The starting design was a 64-residue minibinder against a Bacteroidota protein containing a late embryogenesis abundant LEA-2 subgroup domain.

Target sequence: MFKWIVGGLAAFFSIRYLSRLQRASTNITSRIRVSIHKVNLTGIELKAAVQIQNPNPVTLKLQHPFVKILFKDKLLGSSSIENSIIEIPENSQKDFDLRIQSAGWLTLIQILGTKVVSDIRSANPIELKIQTQIITRVNGLPYEQFDNIILKL

Starting binder: DEPSAETVERIEEKLAEVFARYADEGDEEGEFDFDDDPEGQEKAQEFVRELILAFYDVEEEAAA

Co-folded model of the target and the binder:
């Protein structure tokens, strides 16, 4: 009986604490640019230049971000997963250069589809509307952010 | 829908031909680095476009 009362109070304060952390974590702004960094026989390595802004009056601790790049909900490539912790001081920002290894060429071609070939042959500009997905933990809580950007090919 | 082993081999030959045309740019064997500036990205885009075309040219030949 006493254990149930203590458990209820602990759950209540834990929920309030998580709510404060969640509000701080949702007050993060990011910008991302994607460019072609390397090309080889196994695929394409993209570079994601990510800027994360912390406008909060507290330092945030983030797990090193993991980035996926999608086209029409299909995965073009992802960065490496790293478990290091990154601190972003209060009212500051931090820049990240992430390397994103694509799928292999056969898979890339299947994802891009035949419209890309038609555009190349017609000398039309190729602007892929891609979605970026930033995945991290902010102060230990799961965090995701999606952005839509244009990748020029 | 899976390309035959012959088609895959032909694609690899075609890719190697494209890479060989770019080899004179002082790049390491089989890997090309590109700067983020507009000129570097234009070169990267041209290279990627040629590689994409090489894949589709082979697939069209195999389907014919």
């Amino acid at each position: 009986m006493f254990k149930w009362i203590v458990g209820g109070l602990a759950a209540f304060f834990s929920i309030r604490y998580l709510s404060r952390l969640q509000r701080a974590s949702t007050n993060i702004t990011s910008r991302i640019r994607v460019s072609i960094h390397k090309v080889n026989l196994t695929g394409i390595e993209l570079k994601a230049a990510v800027q994360i802004q912390n406008p909060n009056p507290v330092t945030l601790k983030l797990q090193h971000p993991f980035v996926k790049i999608l086209f029409k909900d299909k995965l073009l490539g992802s960065s490496s997963i790293e478990n290091s912790i990154i601190e972003i001081p209060e009212n500051s920002q931090k820049d990240f250069d992430l390397r994103i290894q694509s799928a292999g060429w056969l898979t890339l071609i299947q994802i891009l589809g035949t419209k890309v070939v038609s555009d190349i042959r017609s000398a039309n500009p190729i602007e892929l509307k891609i979605q970026t997905q930033i995945i991290t933990r902010v102060n230990g809580l799961p965090y995701e952010q999606f952005d839509n950007i244009i990748l020029k090919l | 829908d899976e390309p035959s082993a012959e088609t895959v081999e032909r694609i690899e030959e075609k890719l190697a031909e494209v890479f060989a045309r770019y080899a004179d740019e002082g790049d390491e064997e089989g890997e090309f680095d590109f700067d983020d500036d507009p000129e570097g990205q234009e070169k990267a885009q041209e290279f990627v476009r040629e590689l994409i075309l090489a894949f589709y040219d082979v697939e069209e030949e195999a389907a014919a």

The binder's short strand paired with a target strand through backbone hydrogen bonds to H37 and V39. Its second helix ran from the target's I36 to a largely hydrophobic helical surface spanning W105 to R121, while its first helix touched the target's L41 and W105. All structures and binding effects described here were computed rather than measured.

## Mutant 1

R49V with E60D gave a binder predicted to be on par with the running best, the starting design. In the second helix, valine gave up arginine's hydrogen bond to the target's L153 backbone and exchanged contact with I120 for I126. The shorter D60 still paired with the target's R121, although the binder's D57 no longer did.

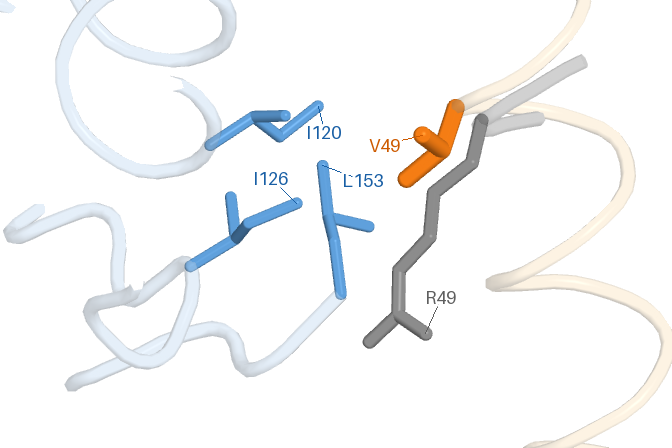
R49V beside target I120, I126 and L153, with the old side chain gray, the new one orange and target residues blue. Dashes in these pictures mark polar contacts in a single prediction; some don't hold up in repeat predictions, and the text doesn't count them.

## Mutant 2

The E31Q mutant was predicted to bind about as strongly as the running best. Neutralizing this loop residue removed its salt bridge to the target's K38 and its contact with N40, leaving it just grazing K38. The charge pair appeared dispensable.

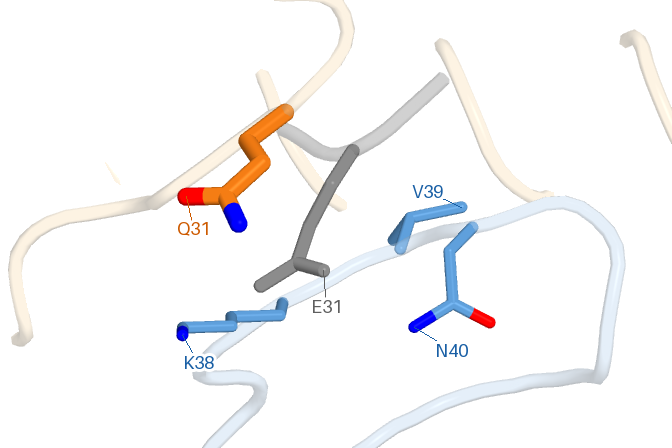
E31Q with target K38, V39 and N40.

## Mutant 3

With Q45R and Y56F, predicted binding became neither stronger nor weaker. In the second helix, arginine lay against the target's K152 and L153 as glutamine had. Phenylalanine lost tyrosine's hydrogen bonds to the target backbone at I109 and G113 but stayed against I109, T114 and V117, suggesting that the hydroxyl added little.

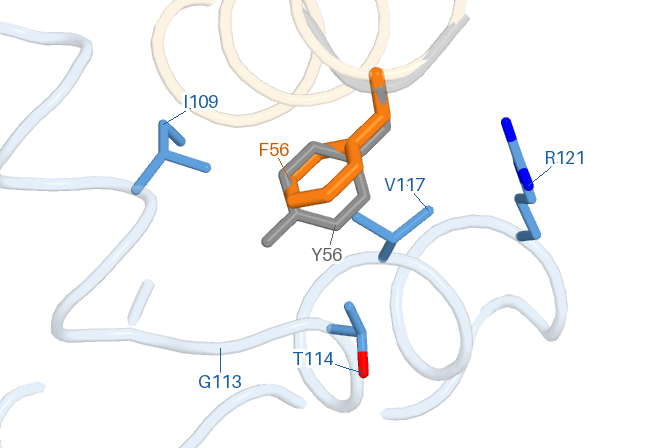
Y56F with target I109, G113, T114, V117 and R121.

## Mutant 4

Relative to the running best, F32V with A44G made the modelled interaction stronger, and both mutations were carried forward. Valine preserved the strand's backbone bond to the target's V39, while glycine in the second helix nearly lost touch with I36. A backbone hydrogen bond appeared between the binder's G30 and the target's L41. Smaller side chains may have let the binder settle differently, but neither mutation was tested alone.

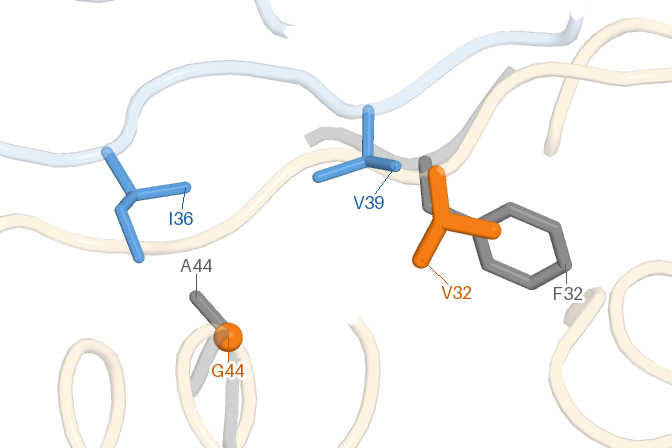
F32V and A44G with target I36 and V39.

## Mutant 5

F19V left predicted binding essentially unchanged. The first-helix phenylalanine had spanned the target's V39, N40 and L41; valine reached only L41, which the binder's A16 now also touched. The binder's G30 hydrogen bond disappeared, so that bond alone probably did not explain the preceding gain.

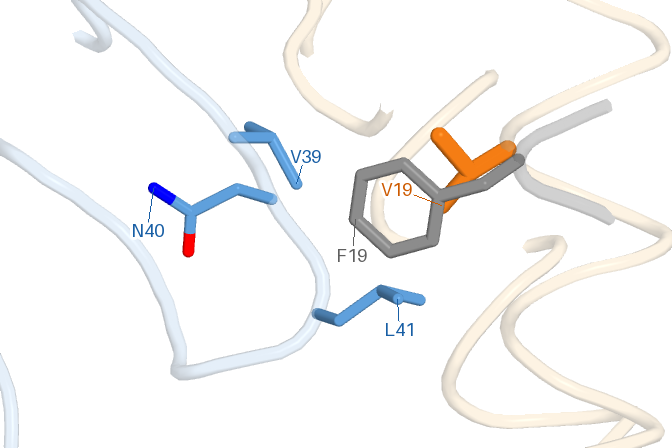
F19V with target V39, N40 and L41.

## Mutant 6

V32Y with D57Y gave a binder predicted to be poorer than the running best. Y32 maintained strand pairing, but the adjoining loop lost its G30 bond and the packing of E31 against the target's K38 and N40. In the second helix, Y57 offered no lasting replacement for the salt bridge to the target's R121. Mutant 1 had tolerated losing that bridge, which cast some suspicion on Y32.

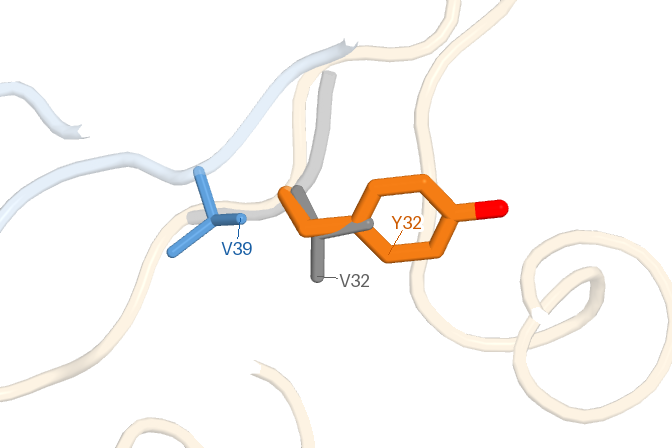
V32Y with target V39.

## Mutant 7

The mutant carrying F19M and E31Q was computed to bind about as strongly as the running best. Methionine covered the target's N40 and L41 but not V39, and glutamine rested against K38 and N40 without a salt bridge. Neither the ring nor the charge seemed essential.

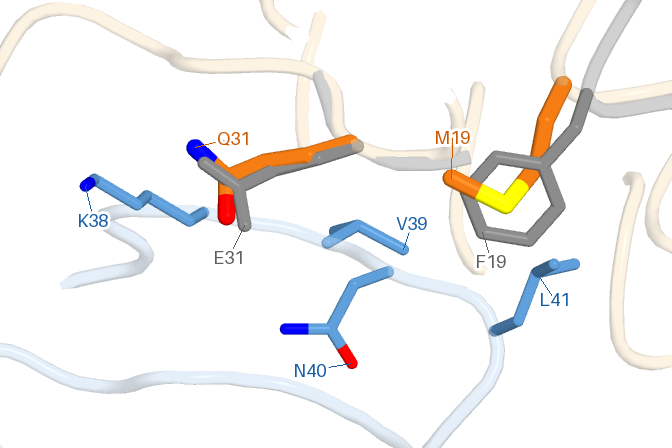
F19M and E31Q with target K38, V39, N40 and L41.

## Mutant 8

The expected effect of D36H with L53M was much weaker binding. The loop aspartate had made a hydrogen bond to the target's S35 and a salt bridge to K47; histidine held neither. Methionine in the second helix retained the target's I120 and R121 and added V117, while the binder's G30, Q41 and I52 lost contacts. Removing the carboxylate was the more plausible cause, though it was not isolated.

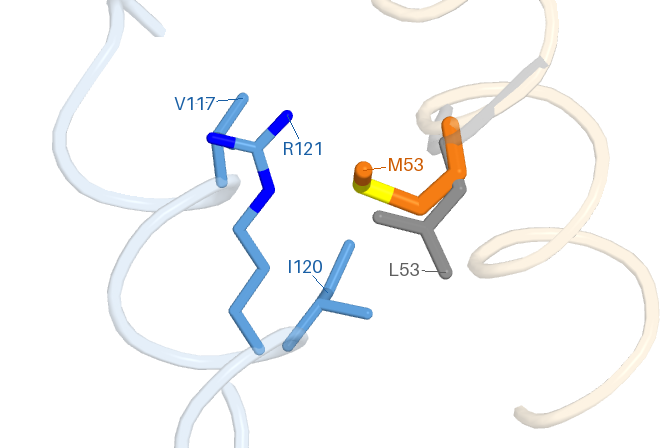
L53M with target V117, I120 and R121.

## Mutant 9

Relative to the running best, V32Y with Q45I made the predicted interaction much weaker. Isoleucine touched the target's L153 but no longer K152. Y32 kept its backbone bond, yet the binder's G30 and E31 lost the same contacts as in mutant 6. Tyrosine may have disturbed that loop, with the branched I45 possibly adding to the cost.

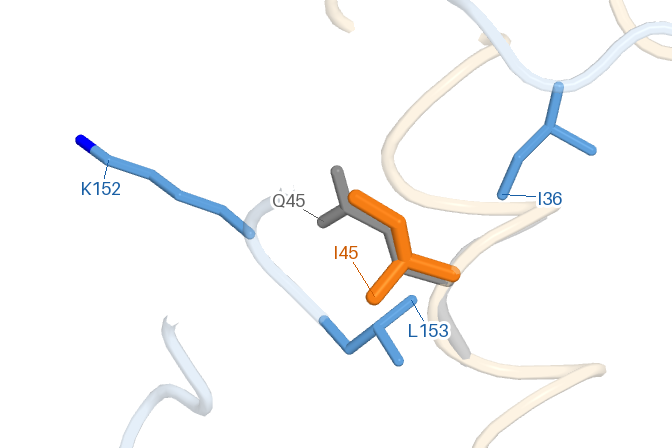
Q45I with target I36, K152 and L153.

## Mutant 10

E31D with D36E gave a binder predicted to match the running best. The shorter D31 lost the target's K38 but still met N40. The longer E36 gave up the hydrogen bond to the target's S35 while preserving the K47 salt bridge. Set beside mutant 8, this suggested that charge mattered more than length at position 36.

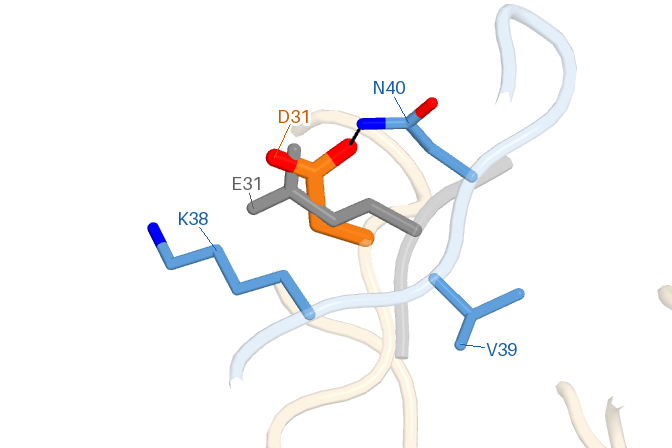
E31D with target K38, V39 and N40.

## Mutant 11

The R49K mutant was expected to bind about as strongly as the running best. Like arginine in this background, lysine lay along the target's I120, I126 and L153, but it made no hydrogen bond to the L153 backbone. Nonpolar contact apparently sufficed.

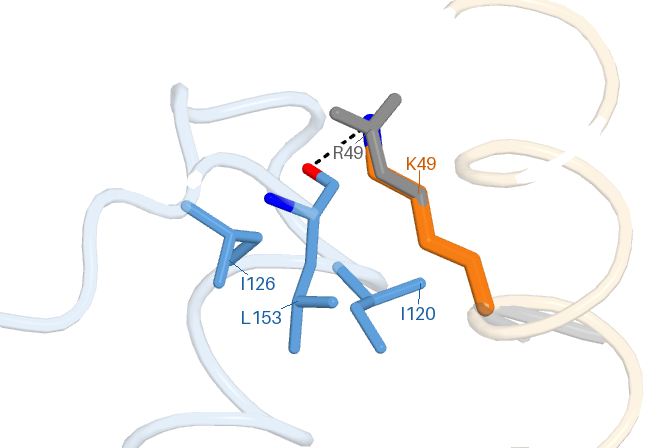
R49K with target I120, I126 and L153.

## Mutant 12

With E31Q alone added to the running best, computed binding became neither stronger nor weaker. Glutamine stayed against the target's N40 and let go of K38, and the binder's G30 bond was lost, again without evident cost.

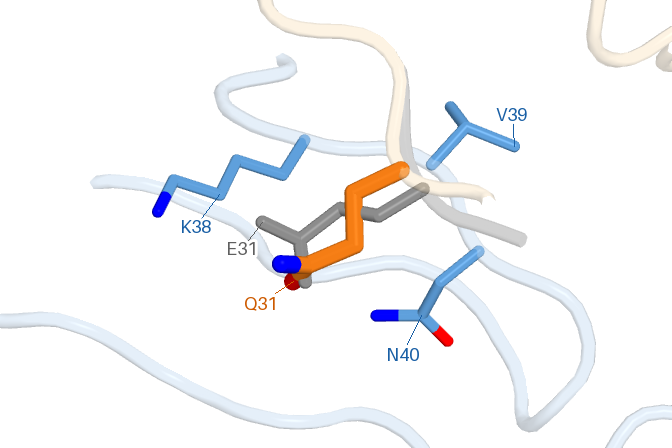
E31Q with target K38, V39 and N40.

## Mutant 13

Relative to the running best, F34H with Q41I made the modelled interaction much weaker. The binder could not be placed reliably, so its new contacts were unknown. F34 in the strand had paired with the target's H37 and leaned on V39, while Q41 in the second helix had hydrogen-bonded to the I36 backbone. An isoleucine side chain cannot make that bond, but either mutation could have contributed.

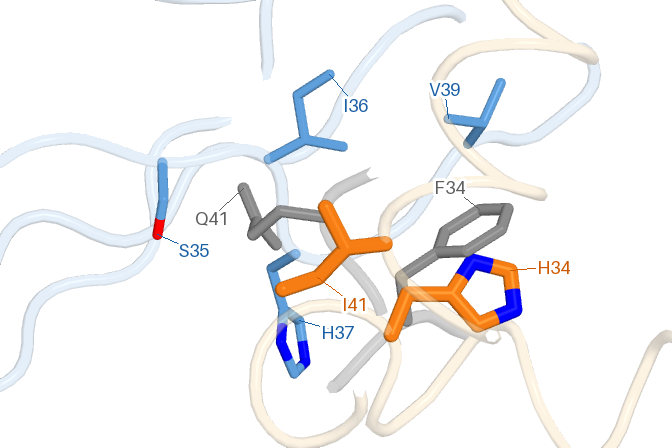
F34H and Q41I with target S35, I36, H37 and V39.

## Mutant 14

F19V with D33F left predicted binding about the same. Valine again reached only the target's L41. On the binder's strand, phenylalanine added the target's H37 to the existing K38 contact, but the pair brought no net benefit.

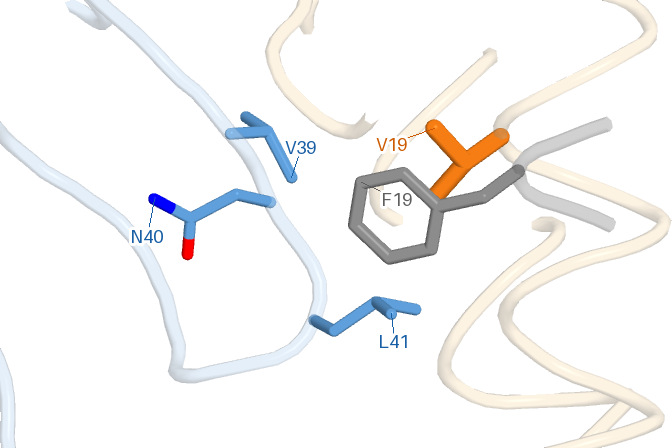
F19V with target V39, N40 and L41.

## Mutant 15

F34Y with F47H gave a binder predicted to be better than the running best, and both mutations were kept. Y34 preserved the backbone bond to the target's H37, and both it and H47, in the second helix, touched V39 as the phenylalanines had. Both rings had become more polar, but their unchanged contacts did not explain the gain.

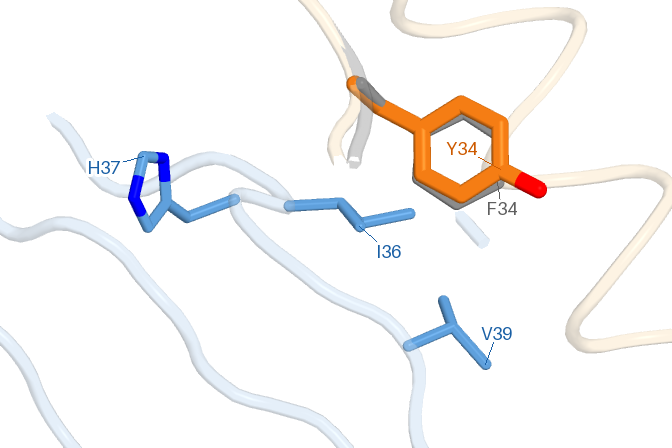
F34Y with target I36, H37 and V39.

## Mutant 16

The R49K mutant was predicted to bind about as strongly as the new running best. Lysine retained the target's I120 and I126 but lost L153 altogether, and the binder's L53 parted from R121. Position 49 again seemed tolerant.

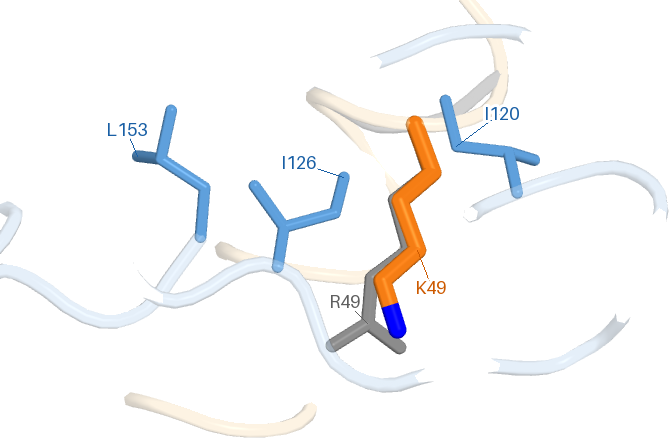
R49K with target I120, I126 and L153.

## Mutant 17

The expected effect of D33Y with Q41V was much weaker binding. Tyrosine met the target's H37 and K38, as the tolerated F33 had. Valine, however, lost glutamine's hold on the target's S35 and I36, including the backbone hydrogen bond, and the binder's D36 lost its bond to S35. New packing by the binder's Y34 and V48 did not compensate. Together with mutant 13, this implicated the loss of Q41.

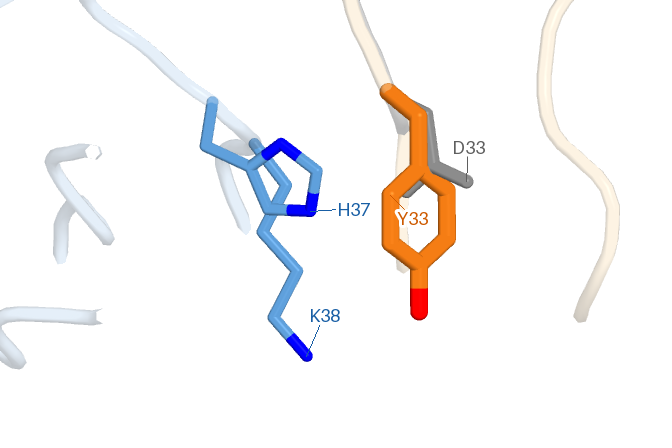
D33Y with target H37 and K38.

## Mutant 18

Relative to the running best, H47F with L51T made the computed interaction weaker. In the second helix, the restored phenylalanine still touched the target's V39, and threonine still touched W105. That tryptophan lost the binder's L15 and gained F55. A small polar residue may have suited the indole less well than leucine, or the reversion may have undone an earlier gain.

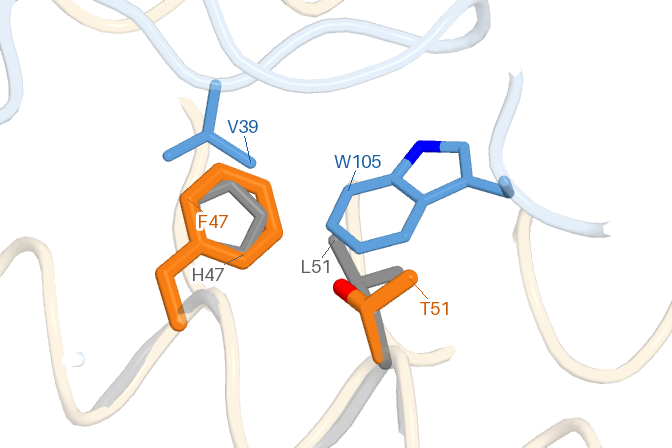
L51T and H47F with target V39 and W105.

## Mutant 19

E31Q strengthened predicted binding and was carried forward. Glutamine surrendered the salt bridge to the target's K38, kept N40, and now lay against L41 and hydrogen-bonded to its backbone. The binder's E29 also reached L41, and its F19 reached W105. Since E31Q had been neutral before, its benefit apparently depended on the background containing Y34 and H47.

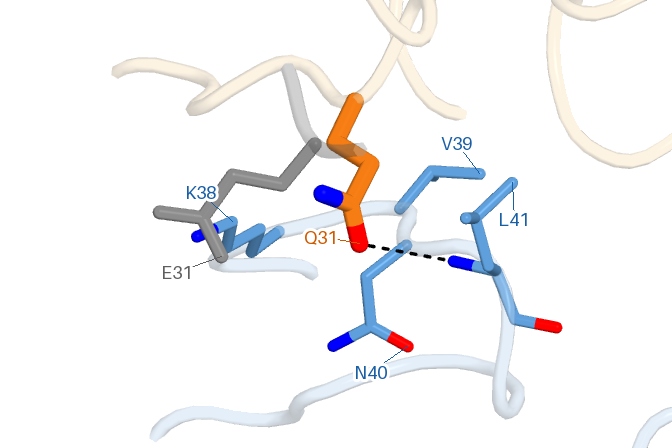
E31Q with target K38, V39, N40 and L41.

## The resulting design

Mutant 19 was the best overall. It combined E31Q, F32V, F34Y, A44G and F47H, and was predicted to bind far better than the starting design, with a confidently modelled interface.

Final binder: DEPSAETVERIEEKLAEVFARYADEGDEEGQVDYDDDPEGQEKGQEHVRELILAFYDVEEEAAA

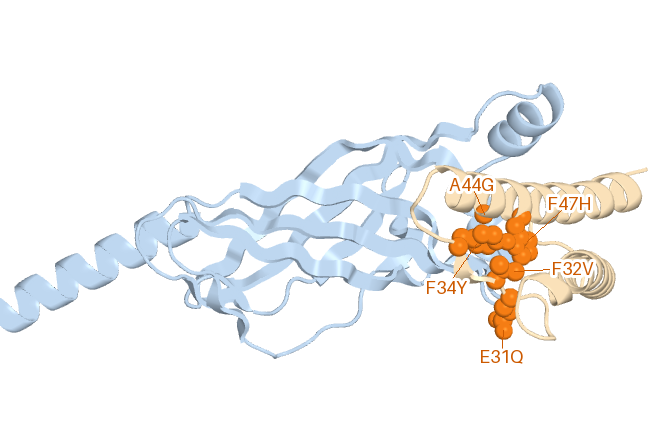
The final complex, with the target pale blue, the binder pale orange and side chains that differ from the start as orange spheres.

Along the target's strand, the predictions favored backbone pairing from binder positions 32 and 34 to V39 and H37, supported by an acid at 36 facing K47 and a glutamine at 41 reaching the I36 backbone. Small residues at 32 and 44 helped as a pair, as did polar rings at 34 and 47, after which glutamine was preferred at 31.

On the target's helical surface, the favored design placed hydrophobic side chains (binder L15, F19, L51, I52, L53, F55 and Y56) against the patch around W105, L106, I109 and I120, with acids at 57 and 60 beside R121, although several of these positions were never varied. Binder positions 19, 33 and 49 tolerated change. With the caution that every loss came from paired mutations, the predictions argued against tyrosine at 32, removal of the acid at 36 and branched hydrophobic residues at 41, and more tentatively against isoleucine at 45 and threonine at 51.